# Substitutions in a nanobody against a cyclophilin-like protein

The starting design is a 122-residue nanobody that sits across several strands and neighbouring loops of its target, a cyclophilin-like domain-containing protein from Pseudomonadota. All structures and outcomes here are computed rather than measured, and real binding may differ.

Target sequence: MNDAHQTAYFTANGQTFDIQLENNPTAQAFAELLPLDLTMRDHLNNEKFAALPNALPRQDQTAGYIQTGDIMLYQGGTLVVFYECFTSSYRYTRIGKINNPDQLKQALGRKDVQVKLTIE

Starting design: QVQLVESGGGSAQPGGSLRLSCAVSGSTSGLIYMGWFRQAPGKQRELVARIGVLYGEANYADSVKGRFTISRDNGWNTVYLQSNSLKPEDSAVYYCNVDMYSTDSGGDEDYWGQGTQVTVSS

Computed backbone of the complex, before any changes:
């Protein structure tokens, strides 16, 4: 079985990060929307969020421990990119994770940020 | 910077309803929470209801749970308070409030409306 997790790319403020997509219907549907240009808004210095152009399939689970770089779907239509670690009781469907997120918080900042999402 | 303008206040009989609205003008960038507080004469200002922008989580004062409902439009330009089963103790000035991140101050800031009077007959 090859496969795979697809790779997508997250670019903010001139920095590009690799995304390892989940192997699930949600991540597949997300990949089919790419490329996307989004203005992502900040929430409480923990995460960025933006509306997607289409609702995606859901299989929501309680998050538990969130790690920097986690990329999740909230309620079918909201993309959430986390840049801090913490425990959450909110429910999401996983889309993917940024592989090497060390500079992610610096690239995102606290302001609205323009994000380009692409796929090979 | 934002400005908040409340409307929909007025008089009601016990058991009646009012729908309060708050128009938010200016940029909604950095907006975290929208909500309503109230202050009766001689009392401290108290939270009535609040809703989060990202998750839509609503929090209510115990005194209004089950009677009041907070909501907002998709653009976060208006927040509403549907106030049902009104009681004389709900009489107060109701203030719209937003909590926002401000890059100028580097922190969270509250903005307040001028208030709208709600009076429920005793």
């Amino acid at each position: 079985m090859n496969d795979a997790h697809q790779t997508a790319y997250f670019t903010a403020n001139g920095q590009t990060f690799d995304i390892q997509l989940e192997n699930n219907p949600t991540a597949q549907a997300f990949a089919e929307l790419l490329p996307l240009d989004l203005t992502m808004r900040d929430h409480l210095n923990n995460e960025k969020f933006a509306a997607l152009p289409n609702a995606l399939p859901r299989q929501d689970q309680t998050a538990g421990y969130i790690q920097t770089g986690d990329i999740m779907l909230y309620q079918g239509g909201t993309l959430v990119v986390f840049y801090e670690c913490f425990t959450s009781s909110y429910r999401y469907t996983r889309i993917g994770k940024i592989n090497n997120p060390d500079q992610l918080k610096q690239a995102l900042g606290r302001k609205d940020v323009q994000v380009k999402l692409t796929i090979e | 910077q934002v400005q908040l303008v409340e409307s929909g206040g007025g008089s009601a009989q016990p058991g009646g309803s009012l729908r309060l609205s708050c128009a938010v003008s200016g940029s909604t960038s950095g907006l975290i929470y929208m909500g309503w507080f109230r202050q009766a004469p001689g009392k401290q200002r108290e939270l009535v209801a609040r809703i989060g922008v990202l998750y839509g989580e609503a929090n209510y004062a115990d005194s209004v749970k089950g009677r009041f409902t907070i909501s907002r439009d998709n653009g976060w330009n208006t927040v509403y308070l549907q106030s049902n089963s009104l009681k004389p103790e709900d009489s107060a000035v109701y203030y719209c409030n937003v909590d926002m991140y401000s890059t100028d101050s580097g922190g969270d800031e509250d903005y307040w409306g001028q208030g709208t009077q709600v009076t429920v007959s005793s």

Numbering is sequential along each chain. Of the binder's three binding loops, CDR2 lays Val53 and Leu54 against target Phe49, while its Tyr55 hydrogen-bonds to target Glu47 and Tyr92. CDR1 reaches target Arg41, Leu44 and Asp112, and CDR3 meets the positively charged target pair Arg110 and Lys111. Trp76, in the binder's framework, rests on target Arg41.

## Ser29Gln + Leu54Lys

With Ser29Gln + Leu54Lys on the binder, predicted affinity decreases relative to the starting design. Binder Ser29 originally hydrogen-bonds to target Asp112, and binder Leu54 lies against target His43, Glu47 and Phe49. The variant cannot be placed reliably. A charged lysine may suit this partly aromatic surface poorly, although either substitution could be responsible. Neither is kept.

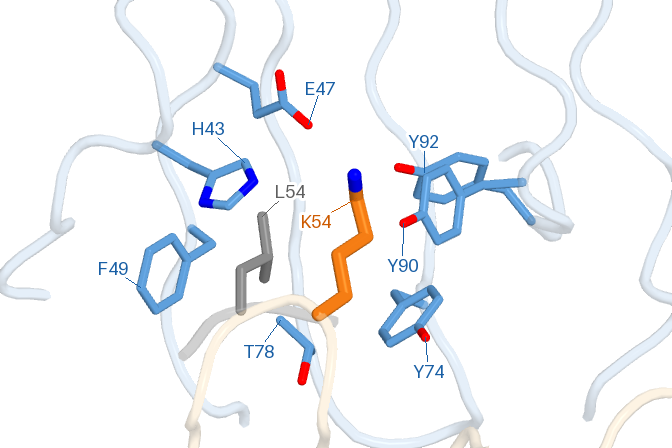
Leu54Lys near target His43, Glu47 and Phe49, with the old side chain gray, the new one orange and target residues blue. Only one of the repeated predictions is pictured each time, with dashes for its possible hydrogen bonds; the text goes by what most predictions agree on, which may be fewer bonds.

## Val53Pro + Glu57Gly

What Val53Pro + Glu57Gly does is greatly reduce predicted binding. In the starting CDR2, Val53 touches target Phe49 and Glu57 grazes target Tyr90; afterwards no dependable arrangement emerges. Proline restricts a backbone and glycine loosens it, so either might disturb the loop's shape. The starting design stays.

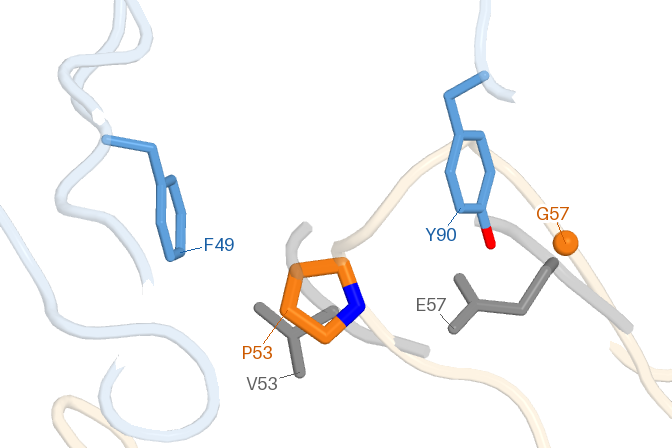
Val53Pro + Glu57Gly, overlaid on the earlier complex beside target Phe49 and Tyr90.

## Ser29Asp + Asp108Asn

If Ser29Asp + Asp108Asn is made, the starting design is expected to remain by far the better binder. Binder Asp108, in CDR3, loses the charge behind its salt bridge to target Arg110, while binder position 29 turns negative beside target Asp112. Repulsion between those aspartates is plausible, but the new contacts are uncertain and the two effects cannot be separated.

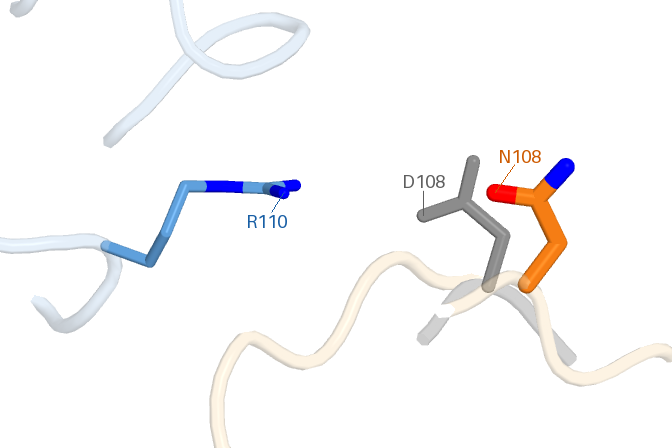
Asp108Asn, overlaid on the earlier complex beside target Arg110.

## Thr103Gly

For Thr103Gly, the affinity prediction points down, and the variant is set aside. In the starting CDR3, Thr103 leans on target Lys111. Glycine removes that side chain and adds flexibility, either of which may be costly in this version of the loop. The variant's position on the target is unresolved.

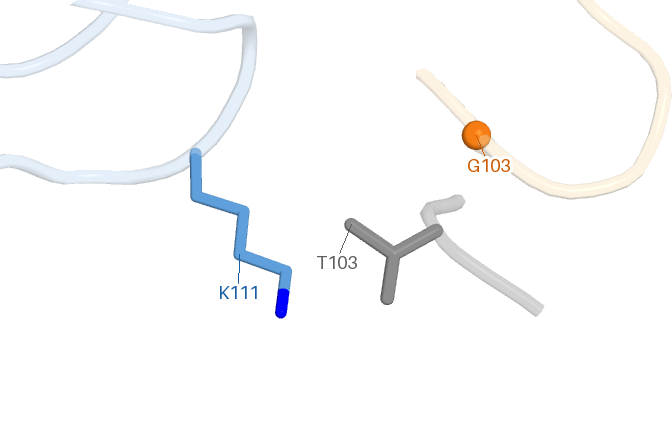
Thr103Gly, overlaid on the earlier complex beside target Lys111.

## Leu31Trp + Val53Thr

The variant Leu31Trp + Val53Thr has lower predicted affinity than the starting design and is dropped. Binder Leu31, in CDR1, has no consistent target partner, whereas binder Val53 meets target Phe49. Threonine would bring a polar hydroxyl toward that ring, and tryptophan might crowd CDR1. Without a trustworthy complex, both explanations are tentative.

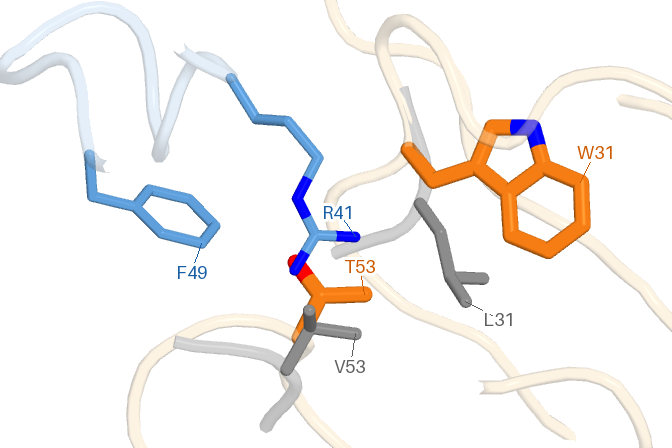
Leu31Trp + Val53Thr with target Arg41 and Phe49.

## Gly107Thr + Asp108Thr

The effect of Gly107Thr + Asp108Thr is to boost predicted binding, making this the best design so far. Neither new CDR3 threonine holds a steady target contact, and the salt bridge from binder Asp108 to target Arg110 disappears. The binder also loses hydrogen bonds from its Thr28 to target Arg41 and its Ser29 to target Asp112, and its Tyr101 leaves target Arg110.

In exchange, the framework engages more fully: the backbone of binder Gly75 hydrogen-bonds to target Arg41, and binder Trp76 gains contact with target Ala50 and Ala51. This suggests that a loop substitution can help indirectly, by changing how the nanobody settles.

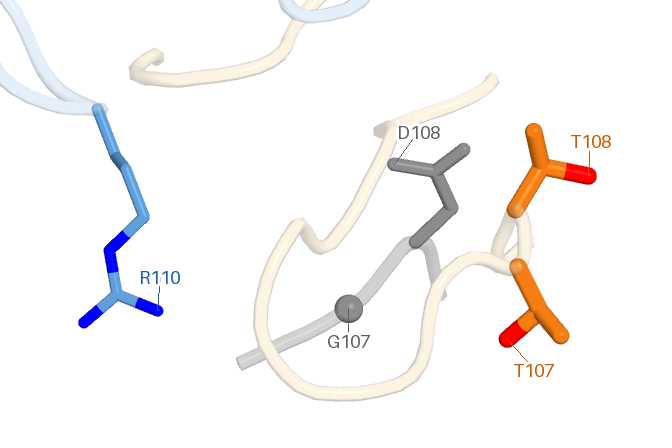
Gly107Thr + Asp108Thr with target Arg110.

## Ser29Phe + Asp104Asn

If Ser29Phe + Asp104Asn is added, the best design so far stays well ahead in predicted binding. Binder Ser29 now only skims target Lys111 and Asp112, and Asp104 in CDR3 brushes target Arg110. The variant finds no convincing fit. Phenylalanine may be too bulky for this charged edge, or asparagine may forfeit an attraction to the arginine.

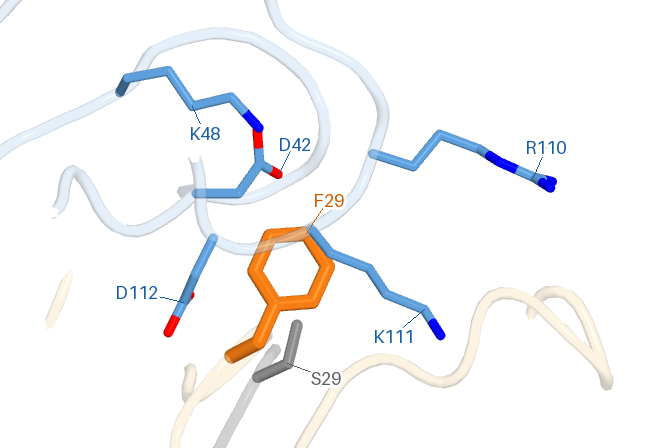
Ser29Phe, overlaid on the earlier complex near target Arg110, Lys111 and Asp112.

## Tyr101Phe + Asp104Ala

For Tyr101Phe + Asp104Ala, computed affinity is sharply down, and neither is retained. Beforehand, binder Tyr101 lies against target Leu44, with binder Asp104 close to target Arg110. The pair strips a hydroxyl and a negative charge from CDR3. Either might matter, but the new complex is too uncertain to show which.

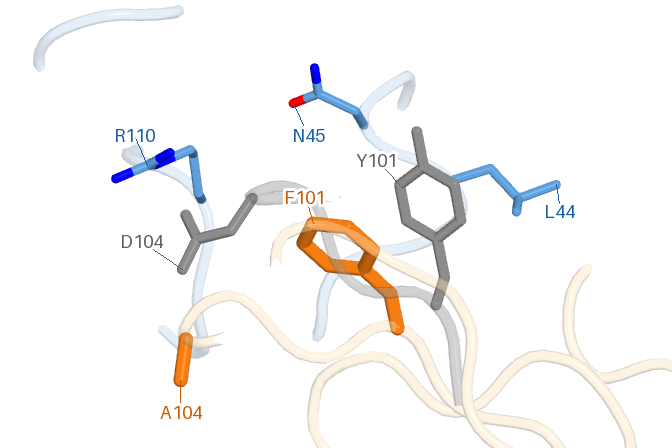
Tyr101Phe + Asp104Ala, overlaid on the earlier complex near target Leu44, Asn45 and Arg110.

## Thr103Glu

With Thr103Glu on the binder, predicted affinity falls far below that of the best design so far. Binder Thr103 now rests on target Arg110, so glutamate might seem a natural partner, yet no reliable complex results. Opposite charges need suitable geometry, and this position may be unable to accommodate a carboxylate.

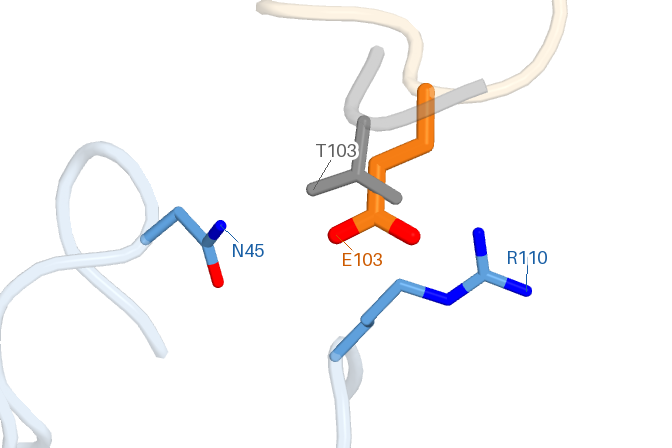
Thr103Glu, overlaid on the earlier complex beside target Asn45 and Arg110.

## Thr28Leu + Tyr55Phe

What Thr28Leu + Tyr55Phe does is severely weaken predicted binding, so it is discarded. Binder Thr28 has only a glancing contact with target Arg41. Binder Tyr55, however, nestles among target Tyr74, Tyr90 and Tyr92 and hydrogen-bonds to target Glu47 and Tyr92. Phenylalanine lacks the hydroxyl for those bonds, a likely cause, although the variant has no secure placement and leucine may contribute.

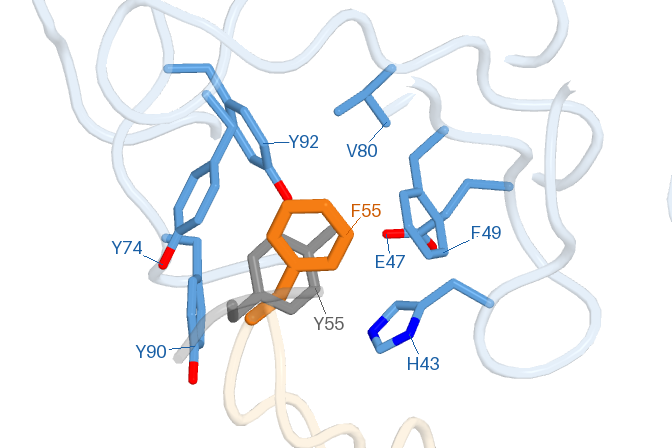
Tyr55Phe with target Glu47, Tyr74, Tyr90 and Tyr92.

## Thr28Lys + Asp104Tyr

If Thr28Lys + Asp104Tyr is introduced, the best design so far is expected to remain much the stronger binder. The original residues lightly touch target Arg41 and Arg110, respectively, and their replacements cannot be located with confidence. Adding positive charge near one arginine and removing negative charge near another could both be unfavourable.

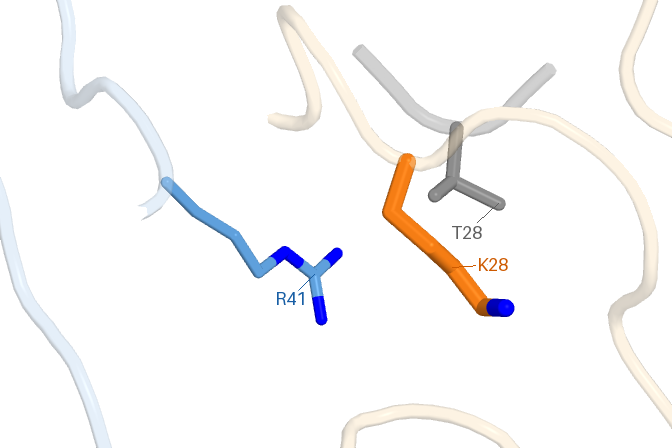
Thr28Lys, overlaid on the earlier complex beside target Arg41.

## Tyr55Arg

For Tyr55Arg, the affinity prediction drops steeply, and tyrosine stays. Arginine could in principle pair with target Glu47, but the variant has no well-defined docking position. Its flexible, charged side chain probably cannot replace a ring that both fits among the target's tyrosines and presents a hydroxyl for hydrogen bonding.

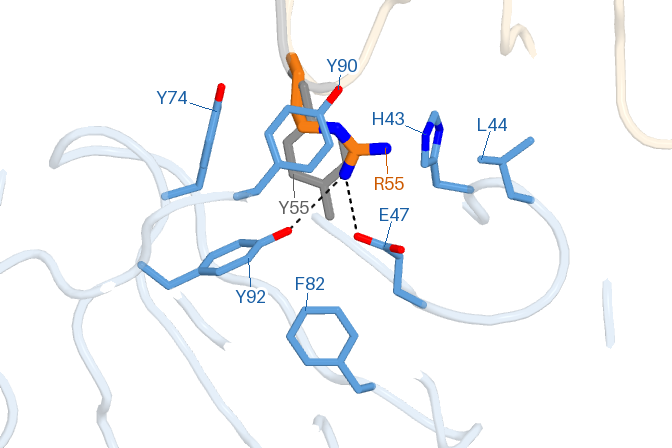
Tyr55Arg with target Glu47, Tyr74, Tyr90 and Tyr92.

## Ser105Thr

The variant Ser105Thr has higher predicted affinity than the best design so far and takes its place. Neither serine nor threonine at this CDR3 position touches the target consistently, so contacts do not explain the gain. Threonine's branched side chain may help steady the loop.

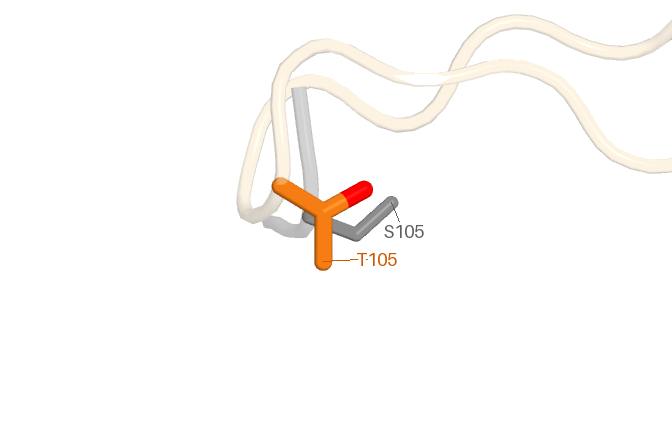
Ser105Thr, with no target residue close enough to be drawn.

## Tyr55Val

The effect of Tyr55Val is to reduce predicted binding greatly, and it is not carried forward. Valine has neither the ring that meets target Tyr74, Tyr90 and Tyr92 nor a hydroxyl to reach target Glu47. No clear binding arrangement remains, suggesting that hydrophobic character alone is insufficient here.

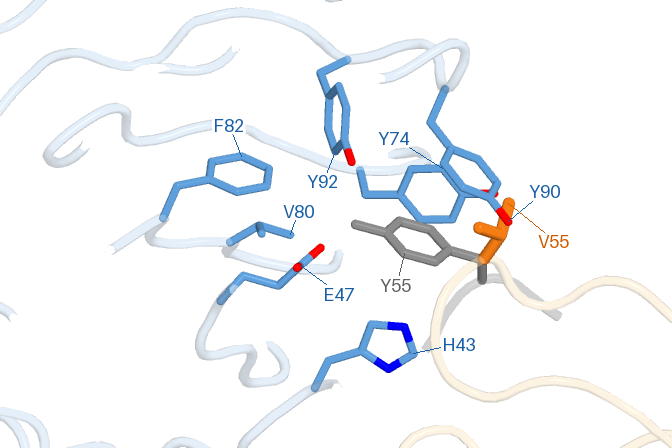
Tyr55Val, overlaid on the earlier complex among target Glu47, Tyr74, Tyr90 and Tyr92.

## Leu54Gly + Tyr55Phe

If Leu54Gly + Tyr55Phe is made, the best design so far keeps a wide lead in predicted binding. Both CDR2 residues leave their site around target Glu47, and the nanobody docks differently. Binder Gly54 forms a backbone-to-backbone hydrogen bond with target Thr39, and binder Phe55 lies on target Pro53. Removing both the leucine side chain and the tyrosine hydroxyl seems to release the original anchor.

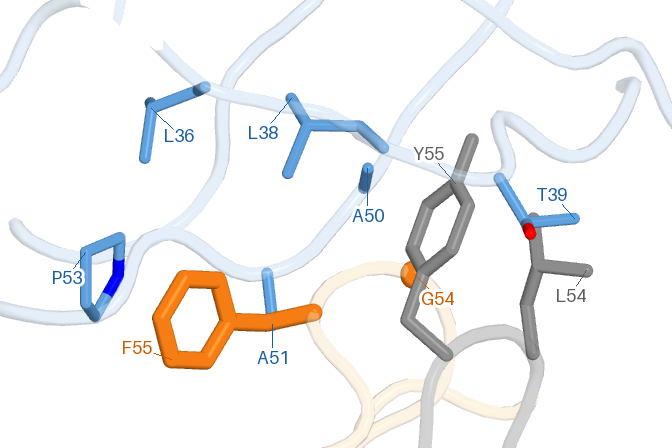
Leu54Gly + Tyr55Phe near target Thr39 and Pro53, with the earlier binder overlaid on the variant's complex.

## Val53Leu

For Val53Leu, expected affinity is down, so valine is retained. Leucine still touches target Phe49, but binder Tyr101 loses its contact with target Leu44. The longer side chain may nudge the nanobody enough to disturb another loop.

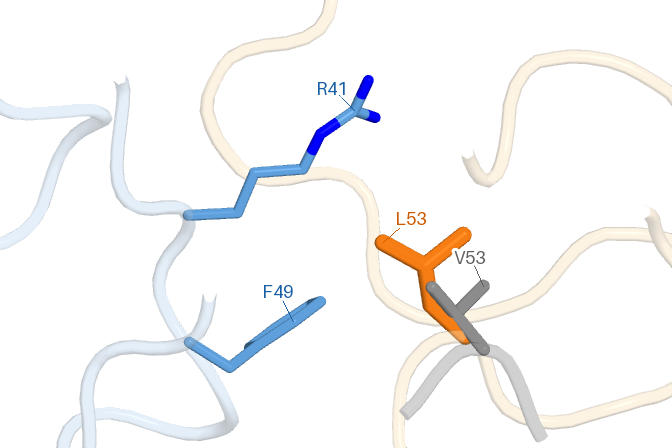
Val53Leu with target Arg41 and Phe49.

## Leu54Asn + Thr103Asp

With Leu54Asn + Thr103Asp, predicted affinity decreases greatly, and the best design so far stands. Beforehand, binder Leu54 covers target His43, Glu47 and Phe49, and binder Thr103 meets target Asn45 and Arg110. The new contacts are unresolved. A polar residue at 54 and an acidic one at 103 each echo earlier setbacks, so either could account for the loss.

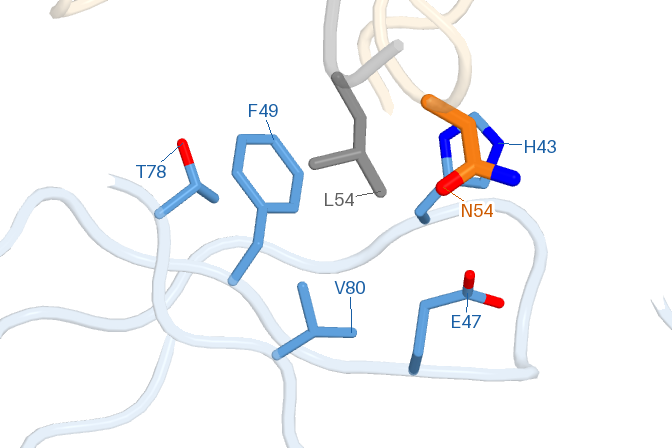
Leu54Asn, overlaid on the earlier complex near target His43, Glu47 and Phe49.

## Tyr33Lys + Thr103Gly

What Tyr33Lys + Thr103Gly does is strengthen predicted binding, and both substitutions are kept. Position 33 in CDR1 has no steady target contact before or after, while binder Gly103 only grazes target Asn45 and Arg110, where threonine rested. These contacts do not explain the gain. Thr103Gly alone is unfavourable in the starting design, so the difference may come from the lysine, the altered CDR3, or both.

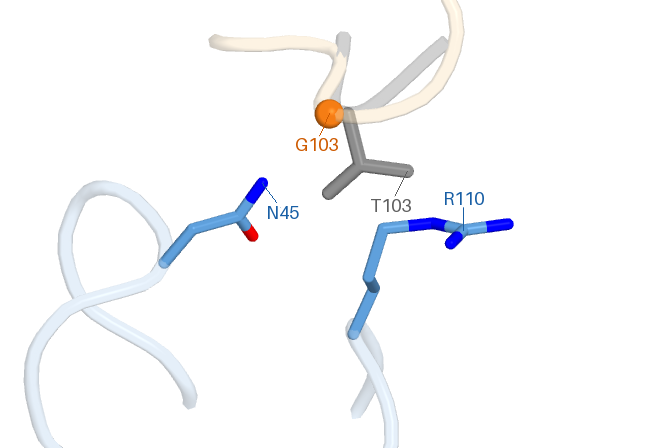
Thr103Gly with target Asn45 and Arg110.

## The resulting design

The best design overall carries Tyr33Lys + Thr103Gly + Ser105Thr + Gly107Thr + Asp108Thr. It is predicted to bind far better than the starting design, with a confidently modelled interface.

Final sequence: QVQLVESGGGSAQPGGSLRLSCAVSGSTSGLIKMGWFRQAPGKQRELVARIGVLYGEANYADSVKGRFTISRDNGWNTVYLQSNSLKPEDSAVYYCNVDMYSGDTGTTEDYWGQGTQVTVSS

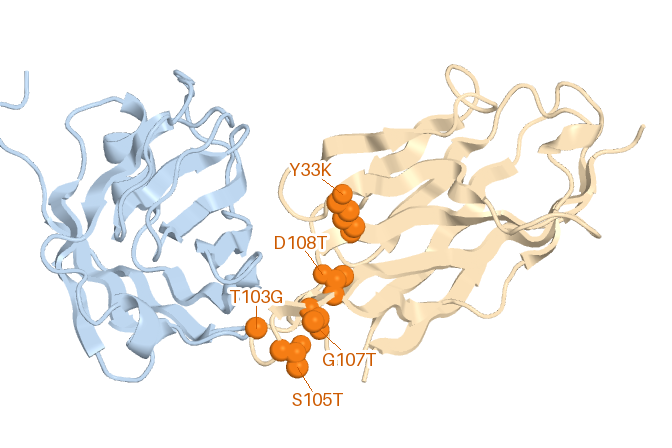
The whole final complex, with the target pale blue, the binder pale orange and side chains that differ from the start as orange spheres.

## What this target wants from a binder

The predictions favour an intact CDR2 anchor. Binder position 55 calls for tyrosine, with its ring among the target's tyrosines and hydrogen bonds to target Glu47 and Tyr92. Beside it, compact Val53 and nonpolar Leu54 cover target Phe49, although the evidence for leucine comes only from paired substitutions.

In the final model, the framework supplies another patch: binder Gly75, Trp76 and Asn77 hydrogen-bond to target Arg41, and the tryptophan also spreads over target Phe49, Ala50, Ala51 and Thr78. Binder Ile32 and Tyr101 meet target Leu44, binder Ser29 touches target Lys111, and binder Asp104 forms a salt bridge with target Arg110. None of these binder residues is tested alone, but every variant replacing Ser29 or Asp104 fares worse.

The predictions disfavour replacing the CDR2 anchor or putting an acid at binder position 103. They favour, in the combinations tried, threonines at binder positions 105, 107 and 108 and lysine at 33 with glycine at 103, all of which touch the target little or not at all and may instead shape how the binder sits.